Student: The target is bis(5'-nucleosyl)-tetraphosphatase [asymmetrical].

Target sequence: MERSAGMVLFRERNGKREYLLLHYNYKSEYWGLAKGLIEKDESEEDTALRETKEETGLEKIEFVNGFKNKIGYFLKREEKVIYKEVIWFLGKVSDENDGKVSEEHDKLGWFSYEETLKMMKFKKDRSMVVKAEKFLKNK

Starting nanobody sequence: QVQLAESGGGLVQPGGSLRLSCSASGGTDDLIFYGWYRQAPGKQRELVASITVSESGTTNYADSVKGRFTISRDNVEKRVYLEMNNLKPEDTAVYYCNAEDLTTKYWGQGTQVTVSS

Co-folded model of the target and the binder:
Amino acid sequence: MERSAGMVLFRERNGKREYLLLHYNYKSEYWGLAKGLIEKDESEEDTALRETKEETGLEKIEFVNGFKNKIGYFLKREEKVIYKEVIWFLGKVSDENDGKVSEEHDKLGWFSYEETLKMMKFKKDRSMVVKAEKFLKNK
Amino acid sequence: QVQLAESGGGLVQPGGSLRLSCSASGGTDDLIFYGWYRQAPGKQRELVASITVSESGTTNYADSVKGRFTISRDNVEKRVYLEMNNLKPEDTAVYYCNAEDLTTKYWGQGTQVTVSS
């Protein structure tokens, strides 16, 4: 079993909510969310923050209380079937800069809710943004 | 259906500057990104800089050009620029304007940049 944690990242600018996406350009191209493997003795929350800082360079991130969602799925890795679990948090970014990518991604960008949904390839990741927007509208 | 045309390439001495320009025409309304890529002889084409079409205009740069190159765009004129300062011999390449929507990548014909003393 492989365990990861990550964040749906949003900000408010000029009265509009934007979500952060990272572009993967390896064997296939897609836009996704910041996440990474949970290290030994690392909490899910610490993992999500560490991966976000590593992948985006953003430093001023506040967890939104009450948002924590888990997804699980099977994947094939080197002829083995592995169960993967991802813990998703919601983070409000107050950095004034847009962030910058690490070695793992070639681009990042801030997009409206509607743009974000159109750009995201994987249904399970899109569902996290849908849940985040719904959660934020109910506050 | 999107057409891209580059200009501004040329020969420059090390330490010099150039400004590349790219005009976009055709069905540009669905674009999400503009970018500049480059390809040196014997190497793969690599991303140099990109900018989102969104209101925020988020920029991305290759590590090798950070602090020296600046991407910008003009929404009214449908133009994208690459300001290149403190040019080095390793910046020598054909530079390609790029635009992307969700499904398609569009490319210009390329403009040669040569940095040599």

Tutor: The structures and the effects on binding are all computed, so they are presumably sensible guesses, but none is a measurement.

Student: Numbering each chain sequentially, what does S50K+K105R do in the binder's CDR2 and CDR3?

Tutor: It is expected to hurt badly. Binder S50 rests against target K107, and binder K105 forms a salt bridge with target E29. The candidate has no reliable predicted placement, so its contacts are unknown. A lysine beside target K107 could bring repulsion and crowding, though neither substitution is tested alone. The starting design remains the template, the best so far, on which each candidate is built.

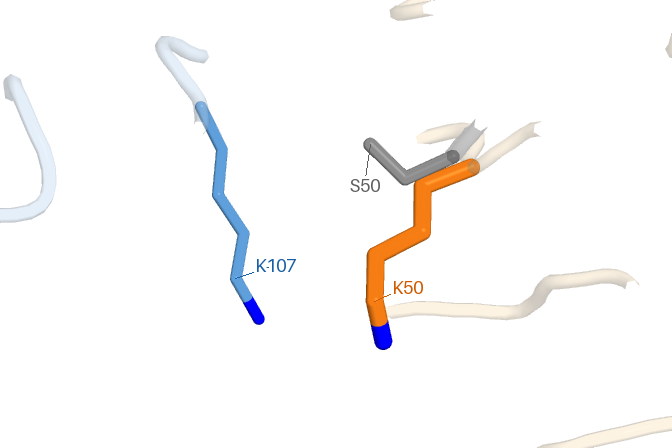
S50K beside target K107, with the old side chain gray, the new one orange and the target residue blue. Here and below, any dashes link polar atoms that lie close in one sampled model; some don't hold up in repeat predictions, and the text doesn't count them.

Student: What about G57N in CDR2?

Tutor: This is expected to hurt. Binder G57 only grazes target D98, and with asparagine the binding arrangement becomes uncertain. So faint a contact explains little, but the loop may rely on a backbone shape that glycine adopts easily.

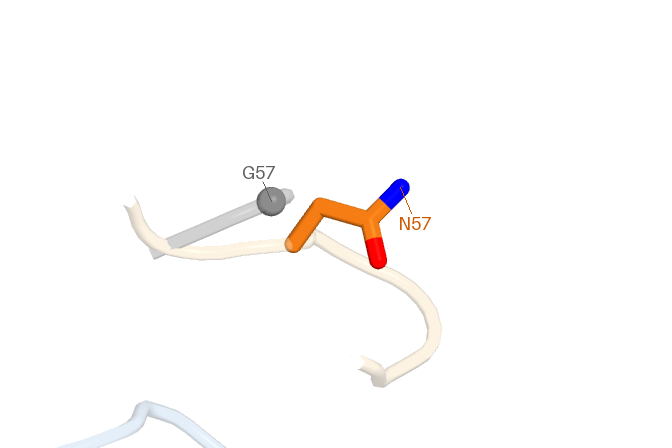
G57N, with no target residue near enough to draw.

Student: And S56I+G57N?

Tutor: That pair is also expected to hurt. Binder S56 hydrogen bonds to target R11 and E18, which an isoleucine side chain cannot do, and no dependable pose emerges. Since G57N alone fares similarly, the isoleucine's share is unclear.

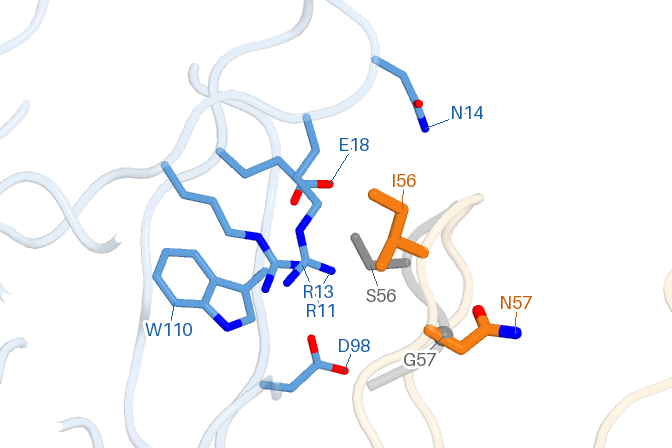
S56I+G57N laid onto the earlier pose, near target R11, R13, N14, E18, D98 and W110.

Student: How does Y34M+E55P fare, in CDR1 and CDR2?

Tutor: It is expected to make little difference, so the template stays. Binder position 34 has no consistent target contact with either side chain. Proline removes the salt bridge from binder E55 to target K16, while binder T58 gains a hydrogen bond to target D98. The bridge may be dispensable, or the changes may offset each other.

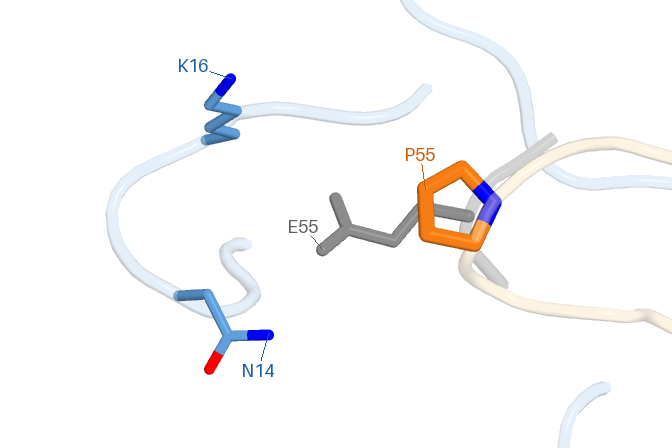
E55P with target N14 and K16.

Student: What about Y34M+D101T, in CDR1 and CDR3?

Tutor: This candidate is expected to help, and becomes the template. Neither position steadily touches the target before or after, so contacts do not explain the gain. Loop shape or the loss of a negative charge might matter, but neither substitution can take the credit alone.

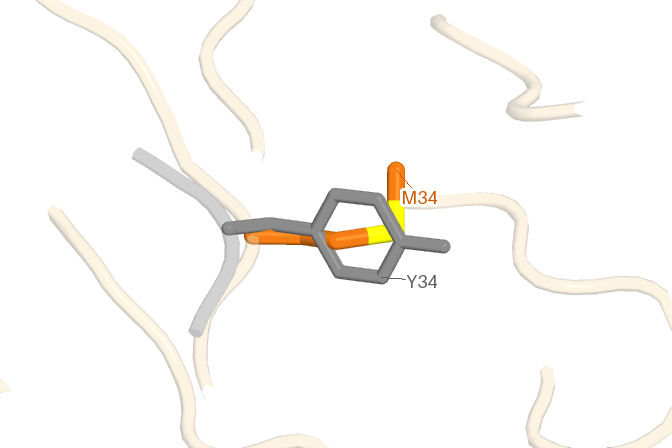
Y34M, with no target residue close enough to show.

Student: What happens with S54N+T58L, both in CDR2?

Tutor: It is expected to hurt severely. In the template, binder S54 and T58 both hydrogen bond to the backbone of target W110, and T58 also sits against target D98, L108 and G109. The candidate cannot be placed with confidence. Small hydroxyl side chains probably suit this close approach to a target strand, whereas asparagine is longer and leucine has no polar group.

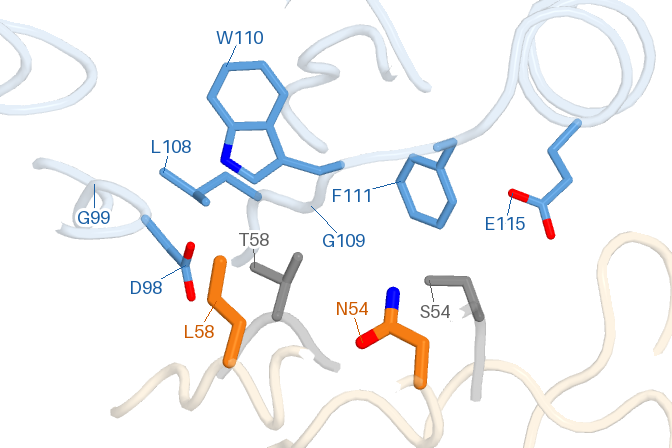
S54N+T58L among target D98, L108, G109, W110 and F111.

Student: And I32N+T58M, in CDR1 and CDR2?

Tutor: Again, it is expected to hurt a great deal, and the pose is unresolved. Binder I32 only brushes target M119, and asparagine makes that spot polar. Methionine removes the hydroxyl of binder T58 near target W110 and needs more room beside L108 and G109. Either change could be responsible.

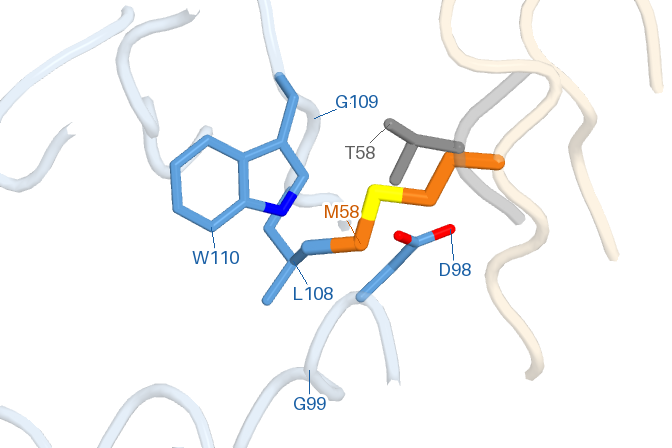
T58M with target D98, G99, L108, G109 and W110.

Student: What does T52M do by itself in CDR2?

Tutor: It is expected to help, and joins the template. Binder T52 leans on target F111, while methionine reaches both F111 and G109. A longer, flexible, nonpolar side chain plausibly covers this patch better. Binder framework residue L47 also settles against target D106 and K107, and binder E55 trades its salt bridge with target K16 for a hydrogen bond to N14. The gain comes despite binder F33 leaving target K107 and binder S56 losing a hydrogen bond to the target W110 backbone.

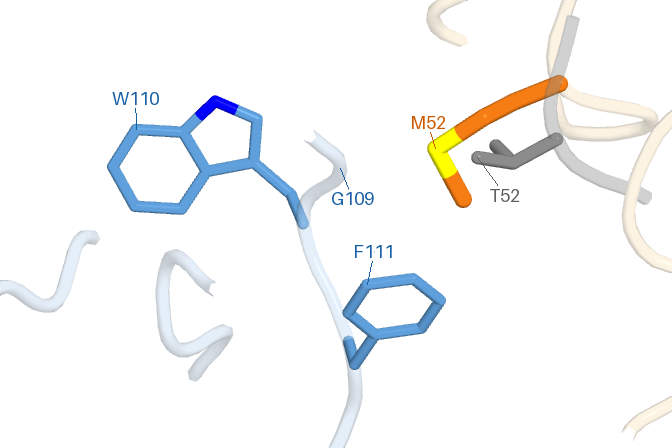
T52M beside target G109, W110 and F111.

Student: Staying in that loop, what about V53Q+E55Q?

Tutor: The pair is expected to help, and both are carried forward. Binder position 53 has no lasting target contact either way. Binder Q55 hydrogen bonds to target K16, where E55 reaches N14, so a neutral amide seems sufficient there. Elsewhere, binder I32 presses on target M119, and binder F33 and Y37 engage target K107 through packing and a hydrogen bond respectively. Binder E100 loses its salt bridge to that lysine, and binder F33 and M52 lose touch with target F111 and G109 respectively. The benefit could come from either substitution, perhaps through this rearrangement.

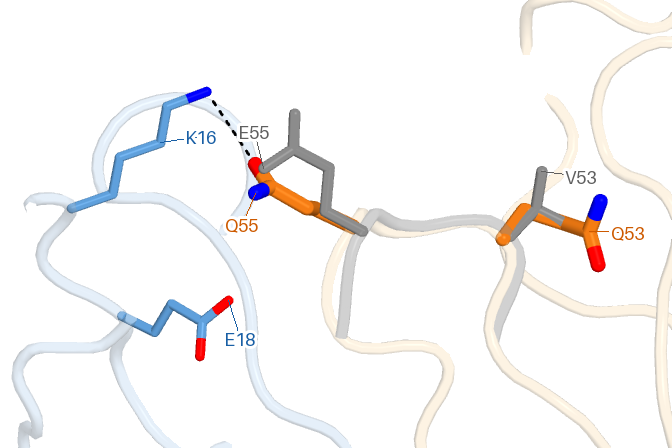
V53Q+E55Q near target K16 and E18, with the old binder laid onto the new pose.

Student: How about M52Y+T58K?

Tutor: That is expected to hurt heavily. Binder M52 now nestles among target W31, K107 and F111, while binder T58 hydrogen bonds to target D98 and lies along L108 and G109. Lysine might seem a natural partner for the aspartate, yet no trustworthy arrangement appears. The rigid ring, the long lysine or both may fit poorly.

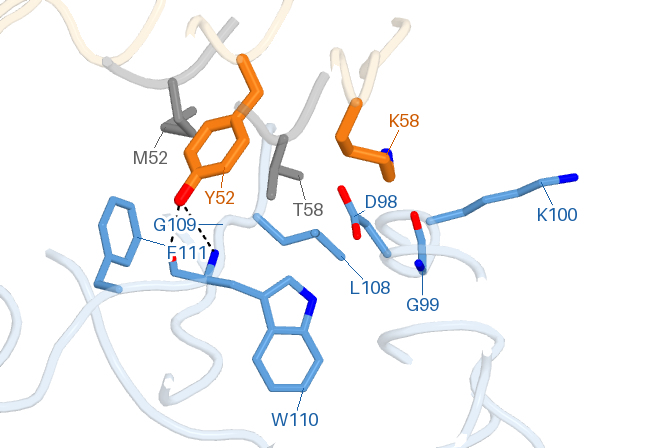
M52Y+T58K with target D98, K100, L108, G109, W110 and F111.

Student: What comes of S56R+L102S, in CDR2 and CDR3?

Tutor: It is expected to hurt substantially. In this template, binder S56 touches target W110 and hydrogen bonds to its backbone. Arginine exchanges that for a salt bridge with target E18. Binder L102 packs against target M119, which serine hardly reaches. Binder F33, Y37 and S50 also disengage from target K107, although binder E100 regains its bridge. The added charge pairs apparently cannot replace the lost close fit.

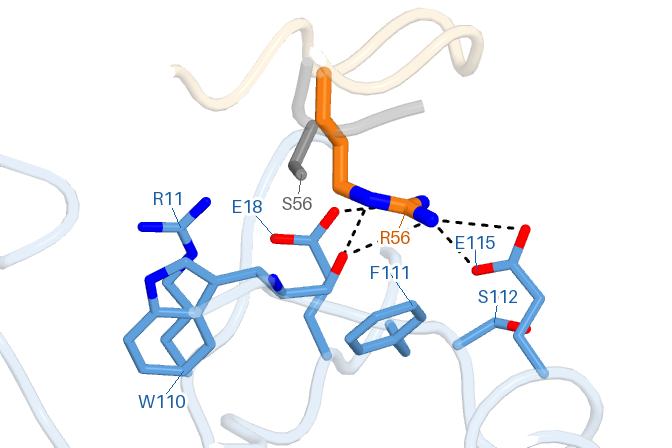
S56R near target R11, E18, W110, F111, S112 and E115.

Student: And S56L alone?

Tutor: Leucine is expected to hurt sharply, and leaves the binder without a convincing placement. Its side chain is bulkier than serine's and cannot hydrogen bond to the target W110 backbone. This isolates binder position 56 as sensitive, though size and polarity remain entangled.

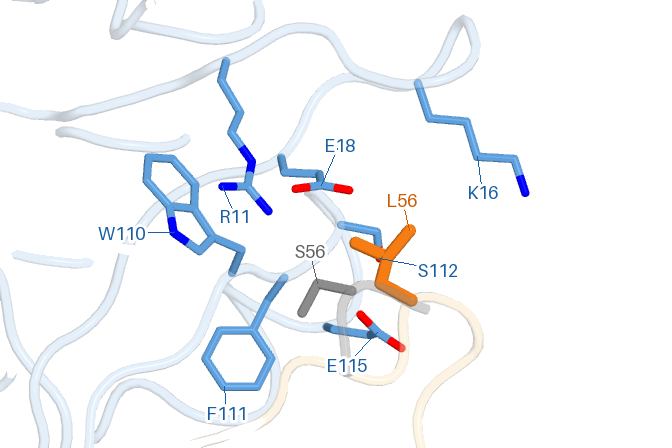
S56L with target R11, K16, E18, W110 and F111.

Student: What does I32L do in CDR1?

Tutor: It is expected to hurt greatly, conservative as it looks. Binder I32 contacts target F111 and M119, whereas leucine keeps only M119. Binder Y37 and S50 lose target K107, and binder M52 shifts from target W31 to G109. The returning salt bridge from binder E100 to target K107 does not rescue it. Moving the side chain's branch point may disturb the surrounding packing.

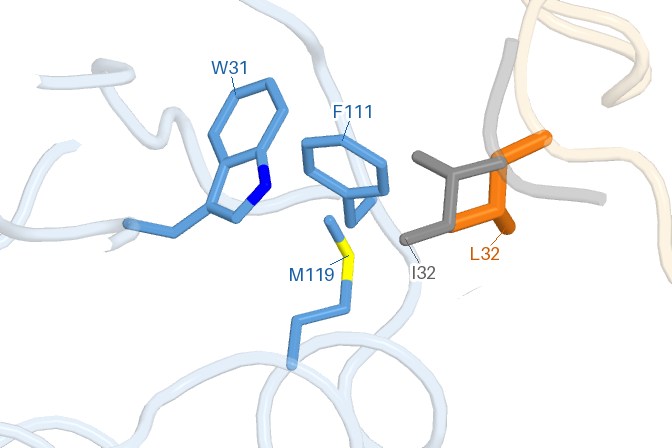
I32L beside target W31, F111 and M119.

Student: What about S50W+S54Y in CDR2?

Tutor: These are expected to hurt badly. Binder S50 lies against target K107, and binder S54 touches target F111 while bonding to the W110 backbone. With both aromatics in place, the prediction settles on no clear pose. Probably at least one site lacks room for a ring.

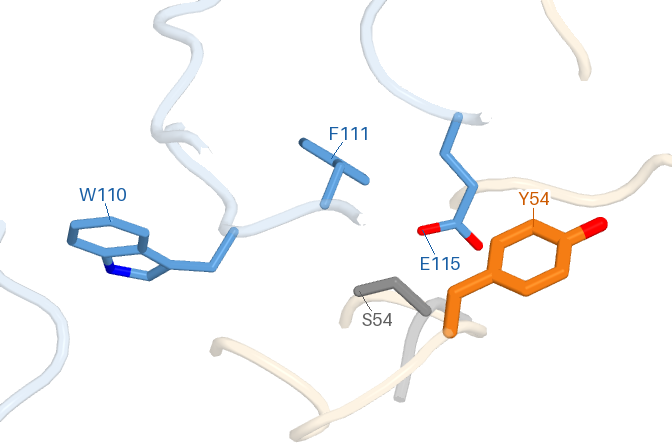
S54Y laid onto the earlier pose, beside target W110, F111 and E115.

Student: How does I32L+F33P compare with the template?

Tutor: It is expected to hurt, though less than I32L alone. Here binder L32 reaches target W31, F111 and M119. Proline keeps binder F33's contact with target K107 but gives up W31, and binder L47 and S50 lose their packing around target K107. Removing the ring may let leucine fit better, suggesting that these neighbors share space.

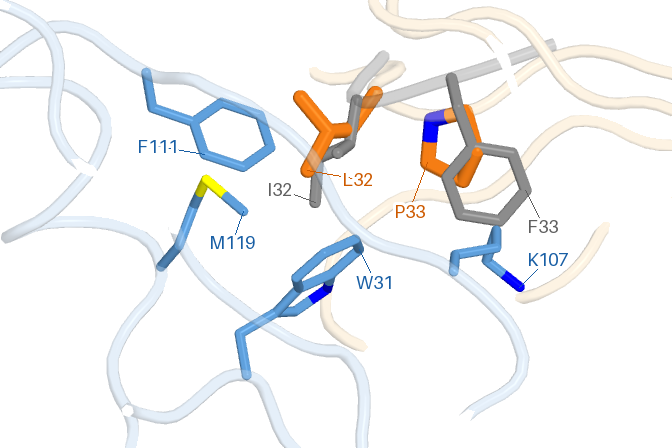
I32L+F33P with target W31, K107, F111 and M119.

Student: And F33W+L102I, in CDR1 and CDR3?

Tutor: This candidate is expected to hurt considerably. Binder W33 retains phenylalanine's partners, target W31 and K107, and binder I102 keeps target M119 while adding K118. Binder I32 does lose target M119, perhaps through crowding, but the contacts hardly explain so large a setback.

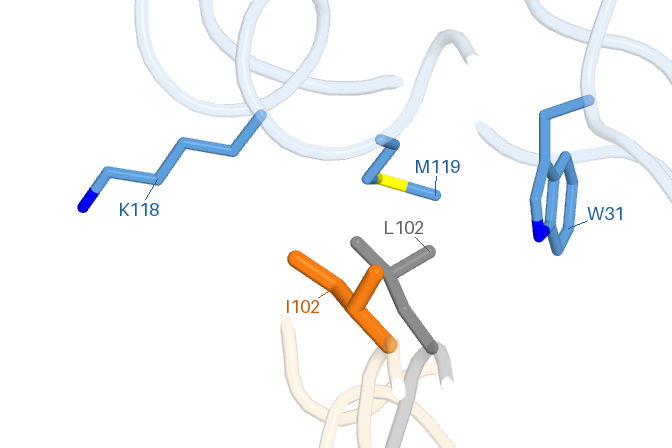
L102I near target W31, K118 and M119.

Student: What happens with S56T+K105P, in CDR2 and CDR3?

Tutor: It is expected to hurt severely, with no reliable pose to inspect. Threonine keeps binder S56's hydroxyl but adds a methyl group close to target W110. Proline cannot form binder K105's salt bridge with target E29, and it constrains the backbone. Their effects cannot be separated here.

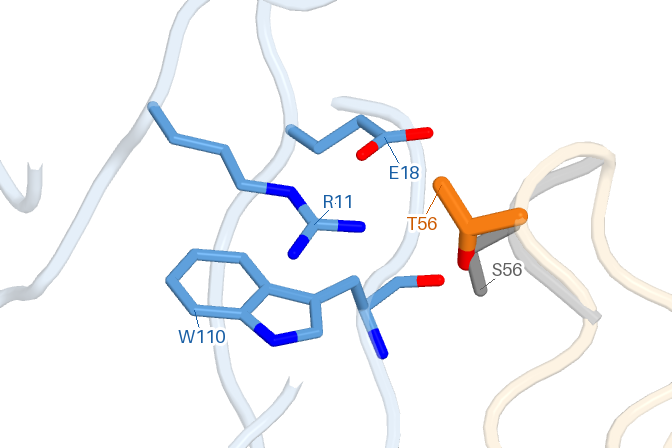
S56T laid onto the earlier pose, with target R11, E18 and W110.

Student: What about S54G+T58S in CDR2?

Tutor: Together they are expected to hurt a great deal. Glycine loses binder S54's hold on target W110 and F111. Binder S58 still touches target D98, but lacks threonine's hydrogen bond to it and its packing against L108 and G109. Binder M52 and Q55 gain some packing, while binder Y37 and L47 release target K107. Smaller side chains apparently serve this pair of positions no better than larger ones.

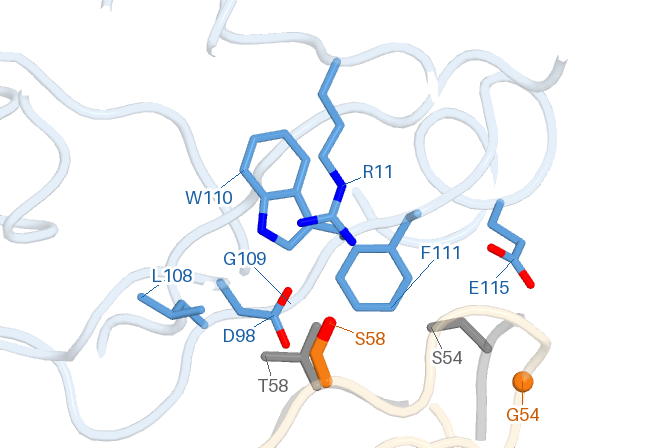
S54G+T58S with target D98, L108, G109, W110 and F111.

Student: Which design is best overall?

Tutor: The template carrying Y34M+T52M+V53Q+E55Q+D101T. Together these substitutions are expected to help greatly relative to the start, though the predicted interface is only moderately confident.

Its sequence is: QVQLAESGGGLVQPGGSLRLSCSASGGTDDLIFMGWYRQAPGKQRELVASIMQSQSGTTNYADSVKGRFTISRDNVEKRVYLEMNNLKPEDTAVYYCNAETLTTKYWGQGTQVTVSS

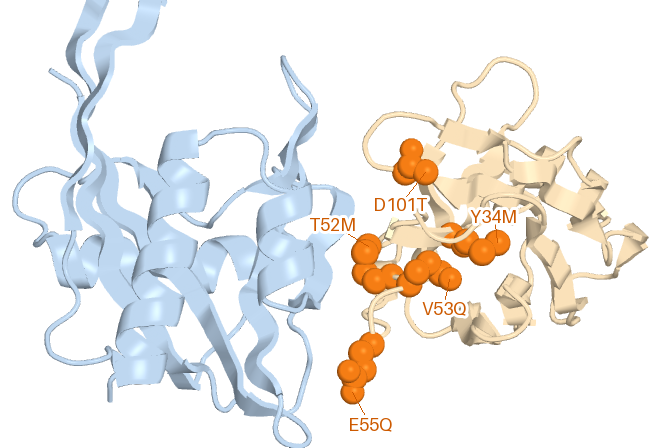
The whole final complex, with the target pale blue, the binder pale orange and side chains that differ from the start as orange spheres.

Student: So what does this target want from a binder?

Tutor: The predictions favor a close fit along the target strand from D106 to F111. In CDR2, that means serines at 54 and 56 bonding to the target W110 backbone, glycine at 57, and threonine at 58 against target D98, L108 and G109. Flexible, nonpolar methionine suits binder position 52, among target W31, K107 and F111. Position 55 appears more tolerant, and neutral glutamine can reach target K16.

Around that core, they favor hydrophobic binder I32 and L102 against target M119, and binder F33 against target W31 and K107. Binder Y37, L47, S50 and N60 also surround that lysine, while binder K105 pairs with target E29. Positions without steady contacts, such as 34, 53 and 101, may matter too.

They disfavor leucine at 32 or 56 and asparagine at 57. Paired substitutions also caution against bulk at 50, resizing 54 and 58, and replacing F33, L102 or K105. Above all, the predictions favor keeping snug packing and backbone hydrogen bonds over trading them for extra salt bridges.